Substitutions in a minibinder against an outer membrane beta-barrel protein

The starting design was a 70-residue minibinder with two helices lying against an outer membrane protein beta-barrel domain-containing protein from the Bacteroidota/Chlorobiota group. All structures and outcomes here were computed, so they reflect predictions rather than measured affinities.

Target sequence: MRKFLLMIAFLSVLAGTSQAQIAKLTGVGGGVGLGVFKGNTPEEFGYSAQASFDFKLWFSGKYYFRGAAFYTRKFSILLPEDRFGRNYPFVQGFSLKFMGEQLVTTHISIEGGGGLAILNDRSFPETDVWSLGSGISFHTVFYFFDKTIESKGLSVHTGVEWNIGFFKTIPEVNTVMAQLHYTF

Starting design: GEEEEEEIKFFLKFLYLWLSVIQFFFIQELIYYINKDDDSDDQKRKIKDYINAIELLSKLKIIVVKMINQ

The two are predicted to dock like this:
């Protein structure tokens, strides 16, 4: 009962901010990458896909939150394999990161941040576990517009994504990604 | 189970850390805007918004501590 009431109190405070103008969805993006993952299996090389959603604060142009869903899968599915009927291992998850941006030129910035993640380890047949953890991101951002004048448009984010679960099989994903992002 | 509860408590401690990191950056922004000699209405609103955000983070941190300690 007390845990449930405290959870409701925490969510109620958060819901108050989401109803207000404090944090709004201001961007969406997606991309692909290459990297390594591990979990109940040793380190494997693979490809990754990610969808991301940016929530900017009304009063801050420098800081924002990024929610993401990511998926990294072993490359062996792209090559002929002599393993009849096998499932190809992957790790997927969700993250919520606090991000900061520093403009370098009118069309280039750097961004980085970190936060919370939850990873689903399916890196080995019969393994299906969720692990709470953390992650960091660091990218160079290339805008197709003058960032000092315009506030919306397309950009390309290139850099690293790192996410790890702290428990159970300790799943981990480390990728280099290129993402196309639209800020509105 | 008991093991899941200990995992959640550890994660809540990590959440507290991240709320504190966010709060630190908001305090730095607040200090910047207070020391910026600008009387515009937009400037005053930014100061108010950062104060409110810092207070919100403090309330969230108190709740997280209570969740950890039960």
């Amino acid at each position: 009962m007390r845990k449930f009431l405290l959870m409701i109190a925490f969510l109620s405070v958060l819901a108050g901010t989401s109803q207000a103008q404090i944090a709004k969805l201001t961007g969406v993006g997606g991309g692909v990458g290459l990297g390594v993952f591990k979990g109940n299996t040793p380190e494997e090389f693979g490809y990754s896909a990610q969808a991301s959603f940016d929530f900017k604060l009304w009063f801050s142009g420098k800081y924002y939150f990024r929610g993401a869903a990511f998926y990294t899968r072993k490359f062996s599915i792209l090559l002929p394999e002599d393993r009849f009927g096998r499932n190809y291992p992957f790790v997927q998850g969700f993250s919520l990161k606090f991000m900061g941006e520093q403009l370098v030129t009118t069309h280039i910035s750097i961004e980085g941040g970190g936060g919370l993640a939850i990873l689903n380890d399916r890196s080995f047949p019969e393994t299906d576990v969720w692990s709470l953890g953390s992650g960091i991101s660091f990218h160079t951002v290339f805008y197709f517009f003058d960032k000092t004048i315009e506030s919306k448009g397309l950009s390309v984010h290139t850099g690293v994504e790192w996410n790890i679960g702290f428990f159970k099989t300790i799943p981990e994903v480390n990728t280099v990604m290129a993402q196309l992002h639209y800020t509105f | 189970g008991e093991e899941e509860e200990e995992e959640i408590k550890f994660f809540l401690k990590f959440l507290y850390l991240w709320l504190s990191v966010i709060q630190f950056f908001f305090i730095q922004e607040l200090i910047y805007y207070i020391n910026k000699d600008d009387d515009s209405d937009d400037q005053k609103r930014k100061i108010k918004d950062y104060i409110n955000a810092i207070e919100l983070l403090s309330k969230l941190k108190i709740i997280v501590v209570k969740m950890i300690n039960q």

The binder's first helix laid Phe10, Phe11, Phe14, Trp18, Ile22, Phe25 and Phe26 across a largely hydrophobic surface of target strands and loops. Its second helix ran past the target's Trp58 and Phe59 loop, then along the target's N-terminal helix. Each mutant was made from the best design so far, called the baseline, and compared with it.

1. F10K left predicted binding unchanged. The binder's Phe10, in the first helix, had rested against target Phe166 and Phe167, and lysine kept only Phe167. Its hydrocarbon stem may have partly replaced the ring, while new hydrogen bonds from binder Trp18 to target Gly115 and Ser134 may have offset the loss.

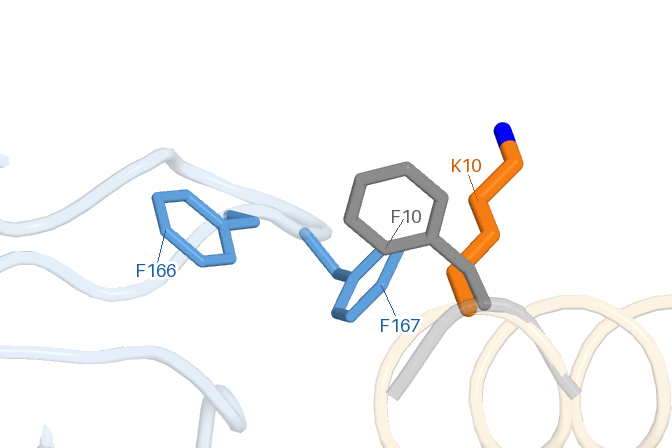
F10K beside target Phe166 and Phe167, with the old side chain gray, the new one orange and target residues blue. The close-ups each come from a single predicted structure, whose polar contacts are dashed; some don't hold up in repeat predictions, and the text doesn't count them.

2. With A53M, predicted binding was about the same. The binder's Ala53, in the second helix, touched target Phe59, and the longer methionine reached Leu57 as well. There was evidently room for a flexible hydrophobic side chain, but filling it brought no clear benefit.

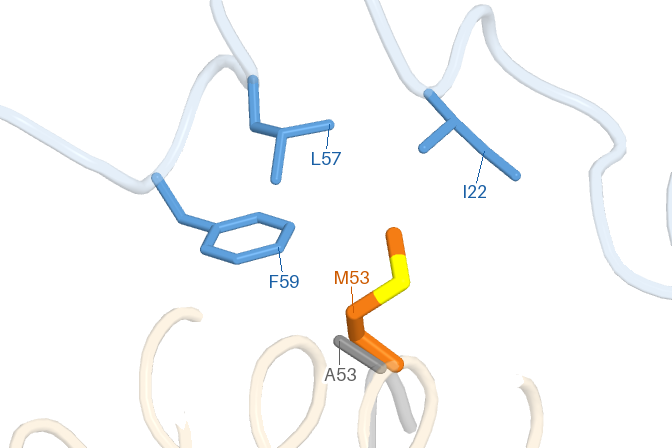
A53M with target Ile22, Leu57 and Phe59.

3. F14W made no real difference to predicted binding. Tryptophan kept this first-helix position's contacts with target Leu116, Ser134 and Phe166, and added a hydrogen bond to Ser134. Either aromatic ring seemed to suit the site, and Phe14 stayed.

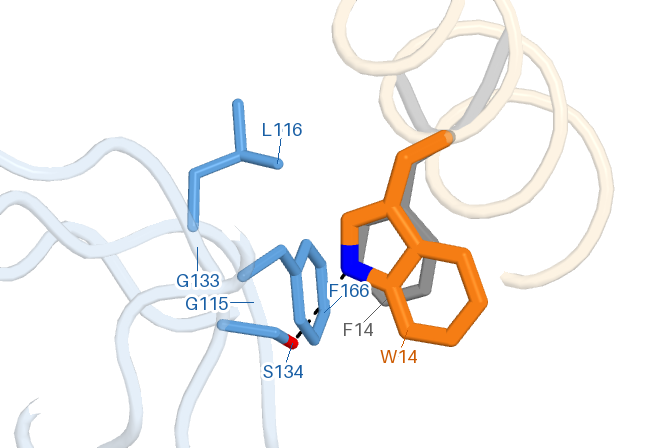
F14W among target Gly115, Leu116, Gly133, Ser134 and Phe166.

4. I22W was predicted to impair binding. Tryptophan met the same target strand residues as the binder's Ile22, Phe65 and Phe98. Elsewhere, binder Trp18 gained hydrogen bonds and binder Phe14 lost target Leu116, but those shifts had also appeared harmlessly with F10K. The contacts did not settle the cause, though the large ring may have fitted less comfortably.

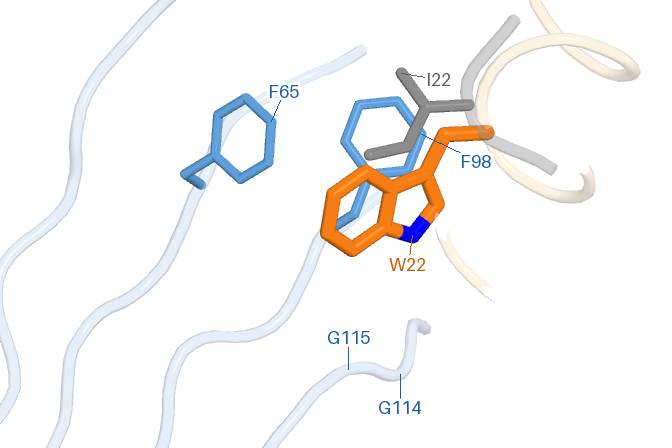
I22W near target Phe65, Phe98, Gly114 and Gly115.

5. D49G improved predicted binding and became the baseline. The binder's Asp49, in the second helix, had pressed against target Phe59, whereas glycine only grazed Trp58 and Phe59. Binder Phe26 also gained contact with target Tyr63. Removing the side chain may have relieved crowding or spared a carboxylate an unfavorable place beside aromatic rings.

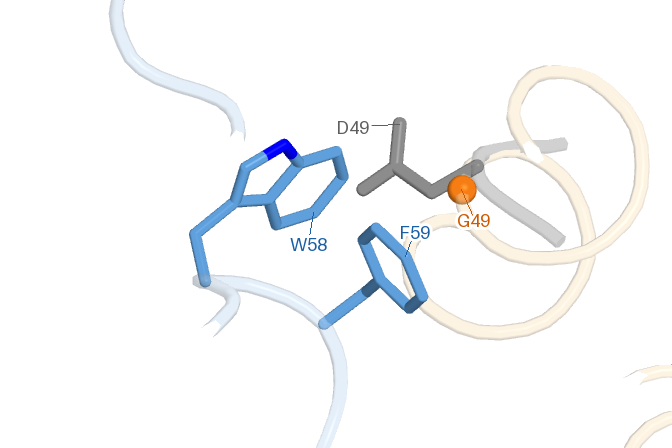
D49G next to target Trp58 and Phe59.

6. Predicted binding was unchanged by K66E. Near the end of the binder's second helix, lysine and glutamate both touched target Leu6. Tolerance of the charge reversal suggested that this contact did not depend on the charged tip.

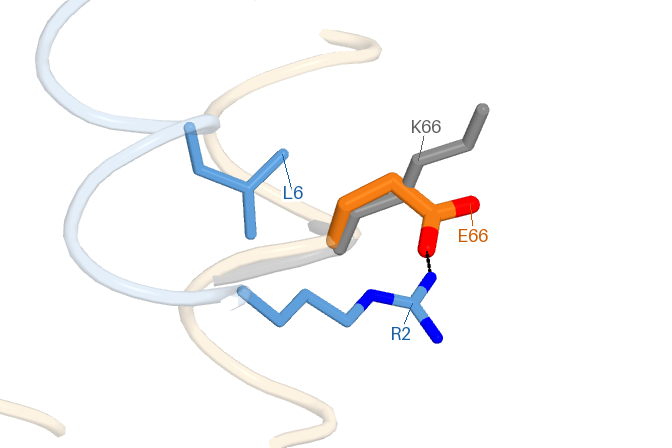
K66E with target Arg2 and Leu6.

7. E29K also left predicted binding level. The binder's Glu29, in the first helix, had formed a salt bridge with target Lys62 and leaned on Tyr63, and lysine retained only Tyr63. Binder Tyr50 lost its hydrogen bond to target Ser60, while binder Trp18 picked up target Phe65, Leu96 and Lys97. The salt bridge was either dispensable or compensated for.

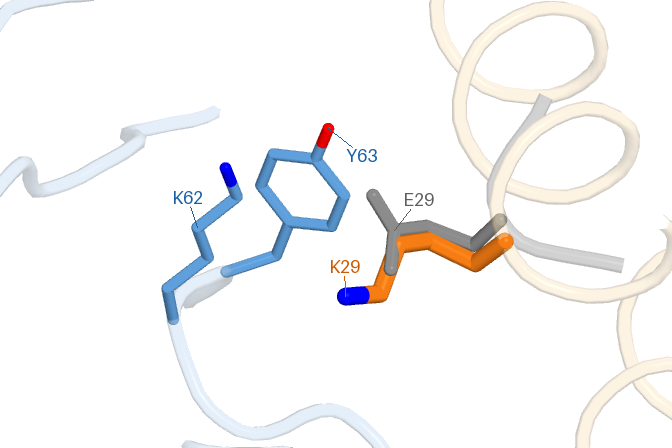
E29K beside target Lys62 and Tyr63.

8. Q70Y was predicted to have little effect on binding. The binder's last residue lay against target Arg2 and Lys3 as either glutamine or tyrosine. An aromatic ring can pair well with such cations, but chain ends are often mobile, which may have limited any gain.

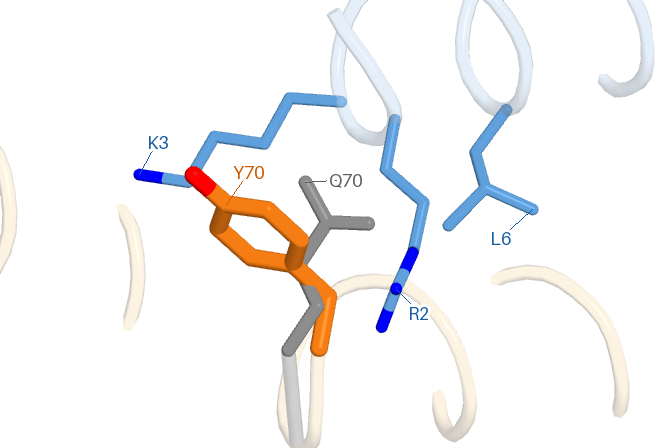
Q70Y with target Arg2, Lys3 and Leu6.

9. For M67F, predicted binding held steady. In this baseline the binder's Met67 touched Leu6 on the target's N-terminal helix, whereas phenylalanine touched Met7. Binder Leu60 also lost target Val13. The ring appeared to trade one hydrophobic neighbor for another without a net advantage.

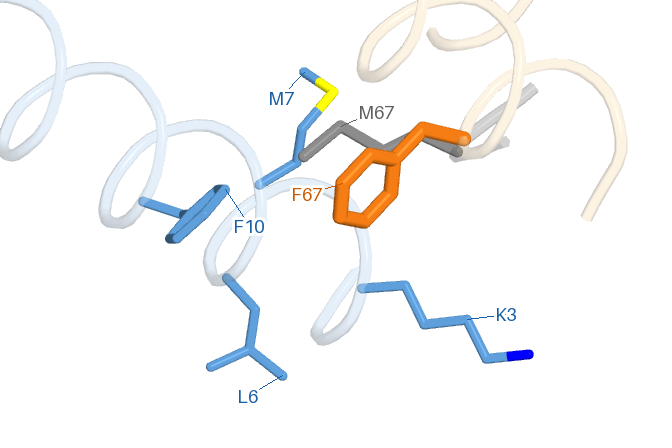
M67F alongside target Lys3, Leu6, Met7 and Phe10.

10. K66W did not shift predicted binding. Tryptophan touched target Leu6, just as the binder's Lys66 had, and found no additional partner. A large aromatic thus did no better than either charge, consistent with a position at the edge of the interface.

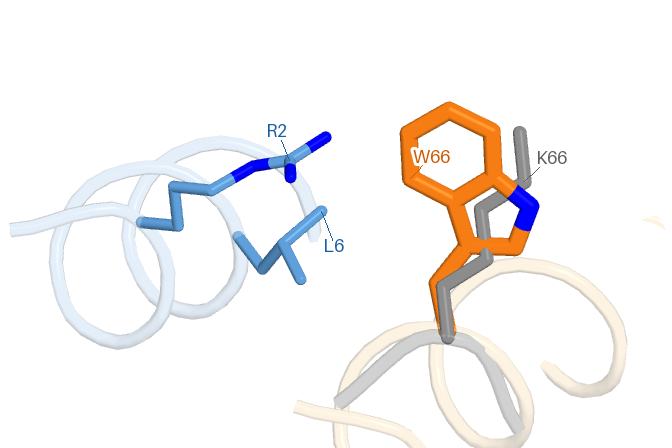
K66W near target Arg2 and Leu6.

11. After D37G, predicted binding was unchanged. This residue sat in the loop joining the binder's helices, and neither aspartate nor glycine made lasting contact with the target. Any added flexibility seemed not to matter.

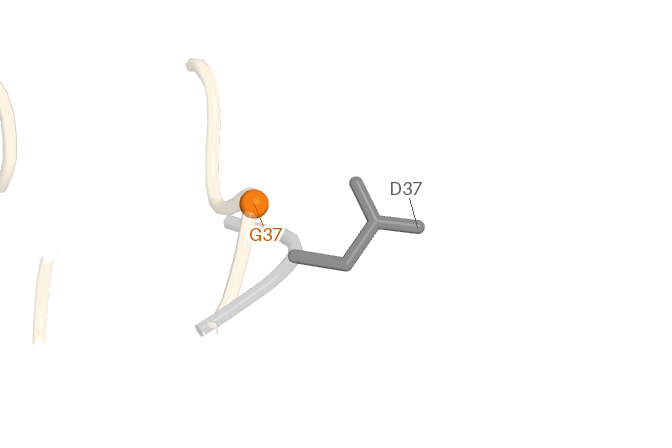
D37G, with no target residue close enough to be drawn.

12. I63M gave much the same predicted binding. The binder's Ile63, in the second helix, lay against target Ala9 and Phe10, while methionine lay against target Phe10 and Val13. Both hydrophobic side chains appeared to serve this face of the target helix equally well.

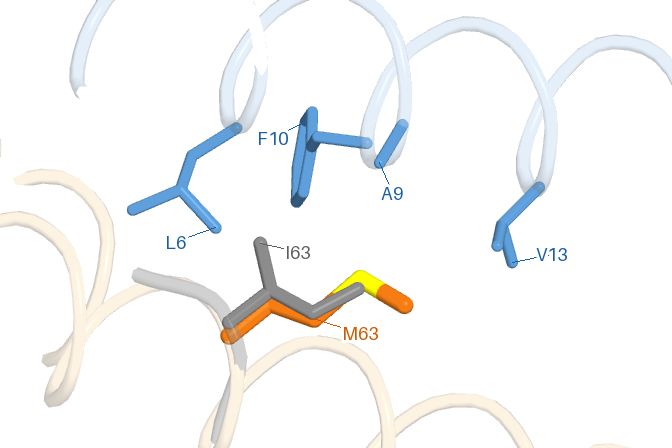
I63M with target Leu6, Ala9, Phe10 and Val13.

13. G49I reduced predicted binding. Isoleucine made fuller contact with target Trp58 and Phe59 than the binder's Gly49 had, but binder Phe26 lost target Tyr63, binder Tyr50 lost its hydrogen bond to target Ser60, and binder Trp18 changed partners. Since both aspartate and isoleucine trailed glycine, bulk seemed a likelier problem than charge alone. Gly49 was retained.

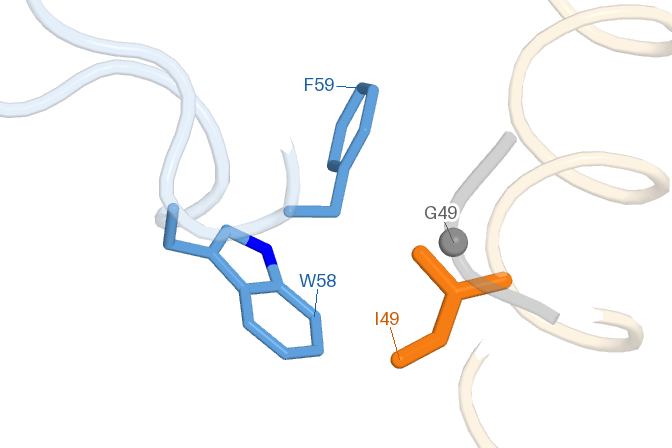
G49I against target Trp58 and Phe59.

14. E7K was predicted to improve binding, and the baseline now carried it along with D49G. Early in the binder's first helix, Glu7 had touched target Phe167 and formed a salt bridge with Lys168. Lysine kept only Phe167, so the direct contacts did not explain the gain. A cation may have suited that ring better, or nearby rearrangements may have helped: binder Phe11 exchanged target Leu116 for Phe167, and binder Trp18 gained target Phe65 and Leu96.

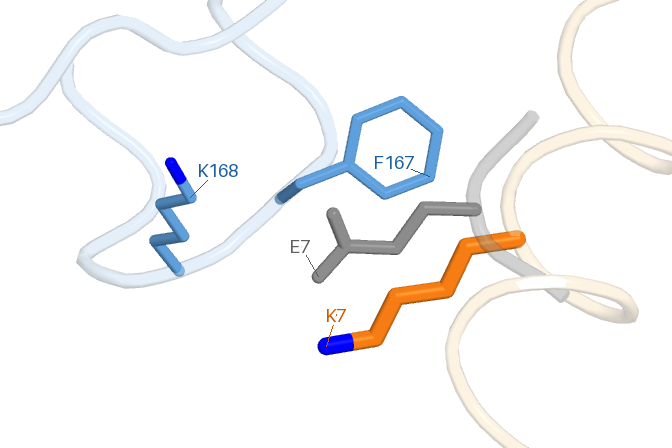
E7K beside target Phe167 and Lys168.

15. A53V left predicted binding where it was. Valine touched target Phe59, as the binder's Ala53 had, and binder Tyr50 moved its hydrogen bond from target Ser60 to the Phe59 backbone. Together with A53M, this suggested a position that accepted nonpolar side chains of several sizes.

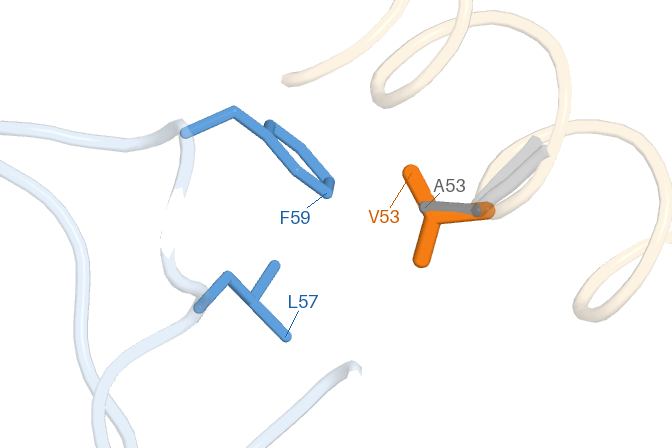
A53V with target Leu57 and Phe59.

16. Predicted binding was reduced by L56S. The binder's Leu56, in the second helix, had rested on target Val13. Serine gave that up, instead touching Thr17 and forming a hydrogen bond to it. The small polar side chain apparently could not make up for the lost hydrophobic contact.

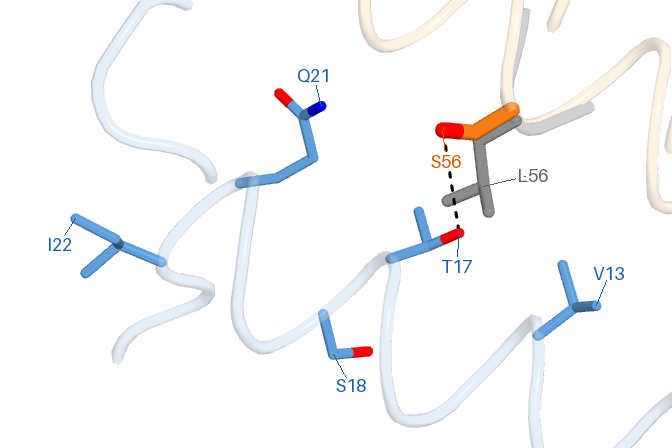
L56S near target Val13, Thr17, Ser18, Gln21 and Ile22.

17. K66P was predicted to impair binding. Proline still touched target Leu6, but neighboring binder Met67 lost target Phe10. Because lysine, glutamate and tryptophan had all been acceptable here, the backbone was the likely cause. Proline lacks the amide hydrogen needed for helical hydrogen bonding and may have distorted the end of the second helix.

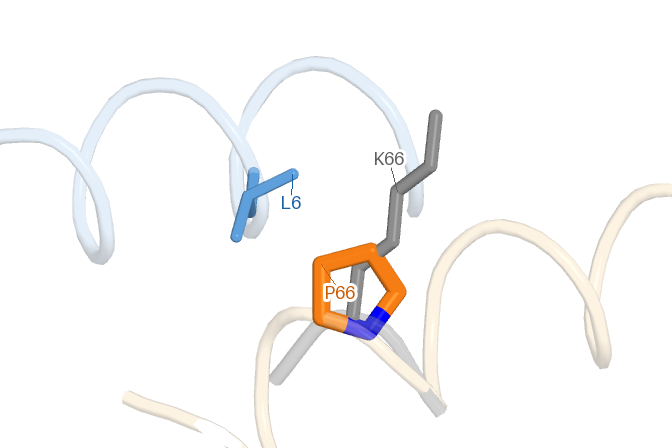
K66P next to target Leu6.

18. F10M greatly reduced predicted binding. The binder's Phe10 had engaged target Phe166 and Phe167, but methionine held neither. Binder Trp18 also lost target Phe65, Leu96 and a hydrogen bond to the Gly114 backbone, although it gained one to Ser134. Lysine had been tolerated here while still touching Phe167, so losing the loop contact altogether may have mattered more than losing the ring. That comparison was uncertain, because F10K was made before Lys7 and Gly49 were present.

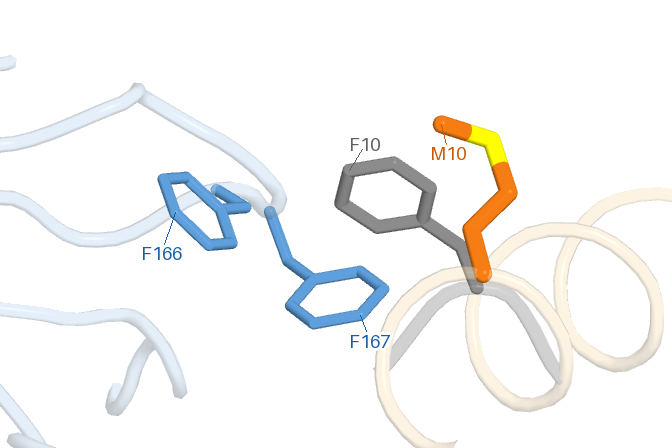
F10M with target Phe166 and Phe167.

The best design overall combined D49G and E7K. Its predicted binding was greatly improved over the start, and its interface was modelled with confidence.

Final design: GEEEEEKIKFFLKFLYLWLSVIQFFFIQELIYYINKDDDSDDQKRKIKGYINAIELLSKLKIIVVKMINQ

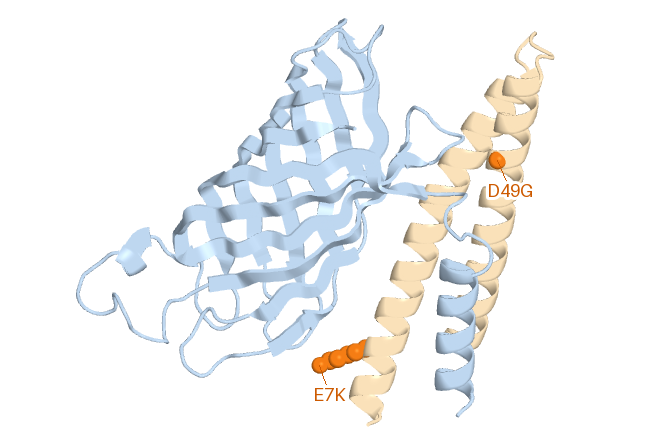
The final complex, with the target pale blue, the binder pale orange and the side chains changed from the start as orange spheres.

For this target, the predictions favored a broad hydrophobic interface. On the binder's first helix, Phe10 and Lys7 met the target's Phe166 and Phe167 loop, position 14 took either phenylalanine or tryptophan, and position 22 preferred isoleucine to tryptophan. Phe11, Leu15, Trp18, Phe25 and Phe26 completed that face, though they were never substituted. On the second helix, glycine did best at position 49 beside target Trp58 and Phe59, and leucine outdid serine at 56 against target Val13. Binder positions 53, 63 and 67 accepted other hydrophobic side chains, while 29, 37 and 70 tolerated the changes tried.

The predictions argued against aspartate or isoleucine at binder position 49, extra bulk at 22, a small polar residue at 56, proline at the otherwise permissive 66, and methionine at 10. An added hydrogen bond or salt bridge was no reliable guide to better predicted binding, and keeping the hydrophobic surfaces in contact without crowding them appeared to matter more.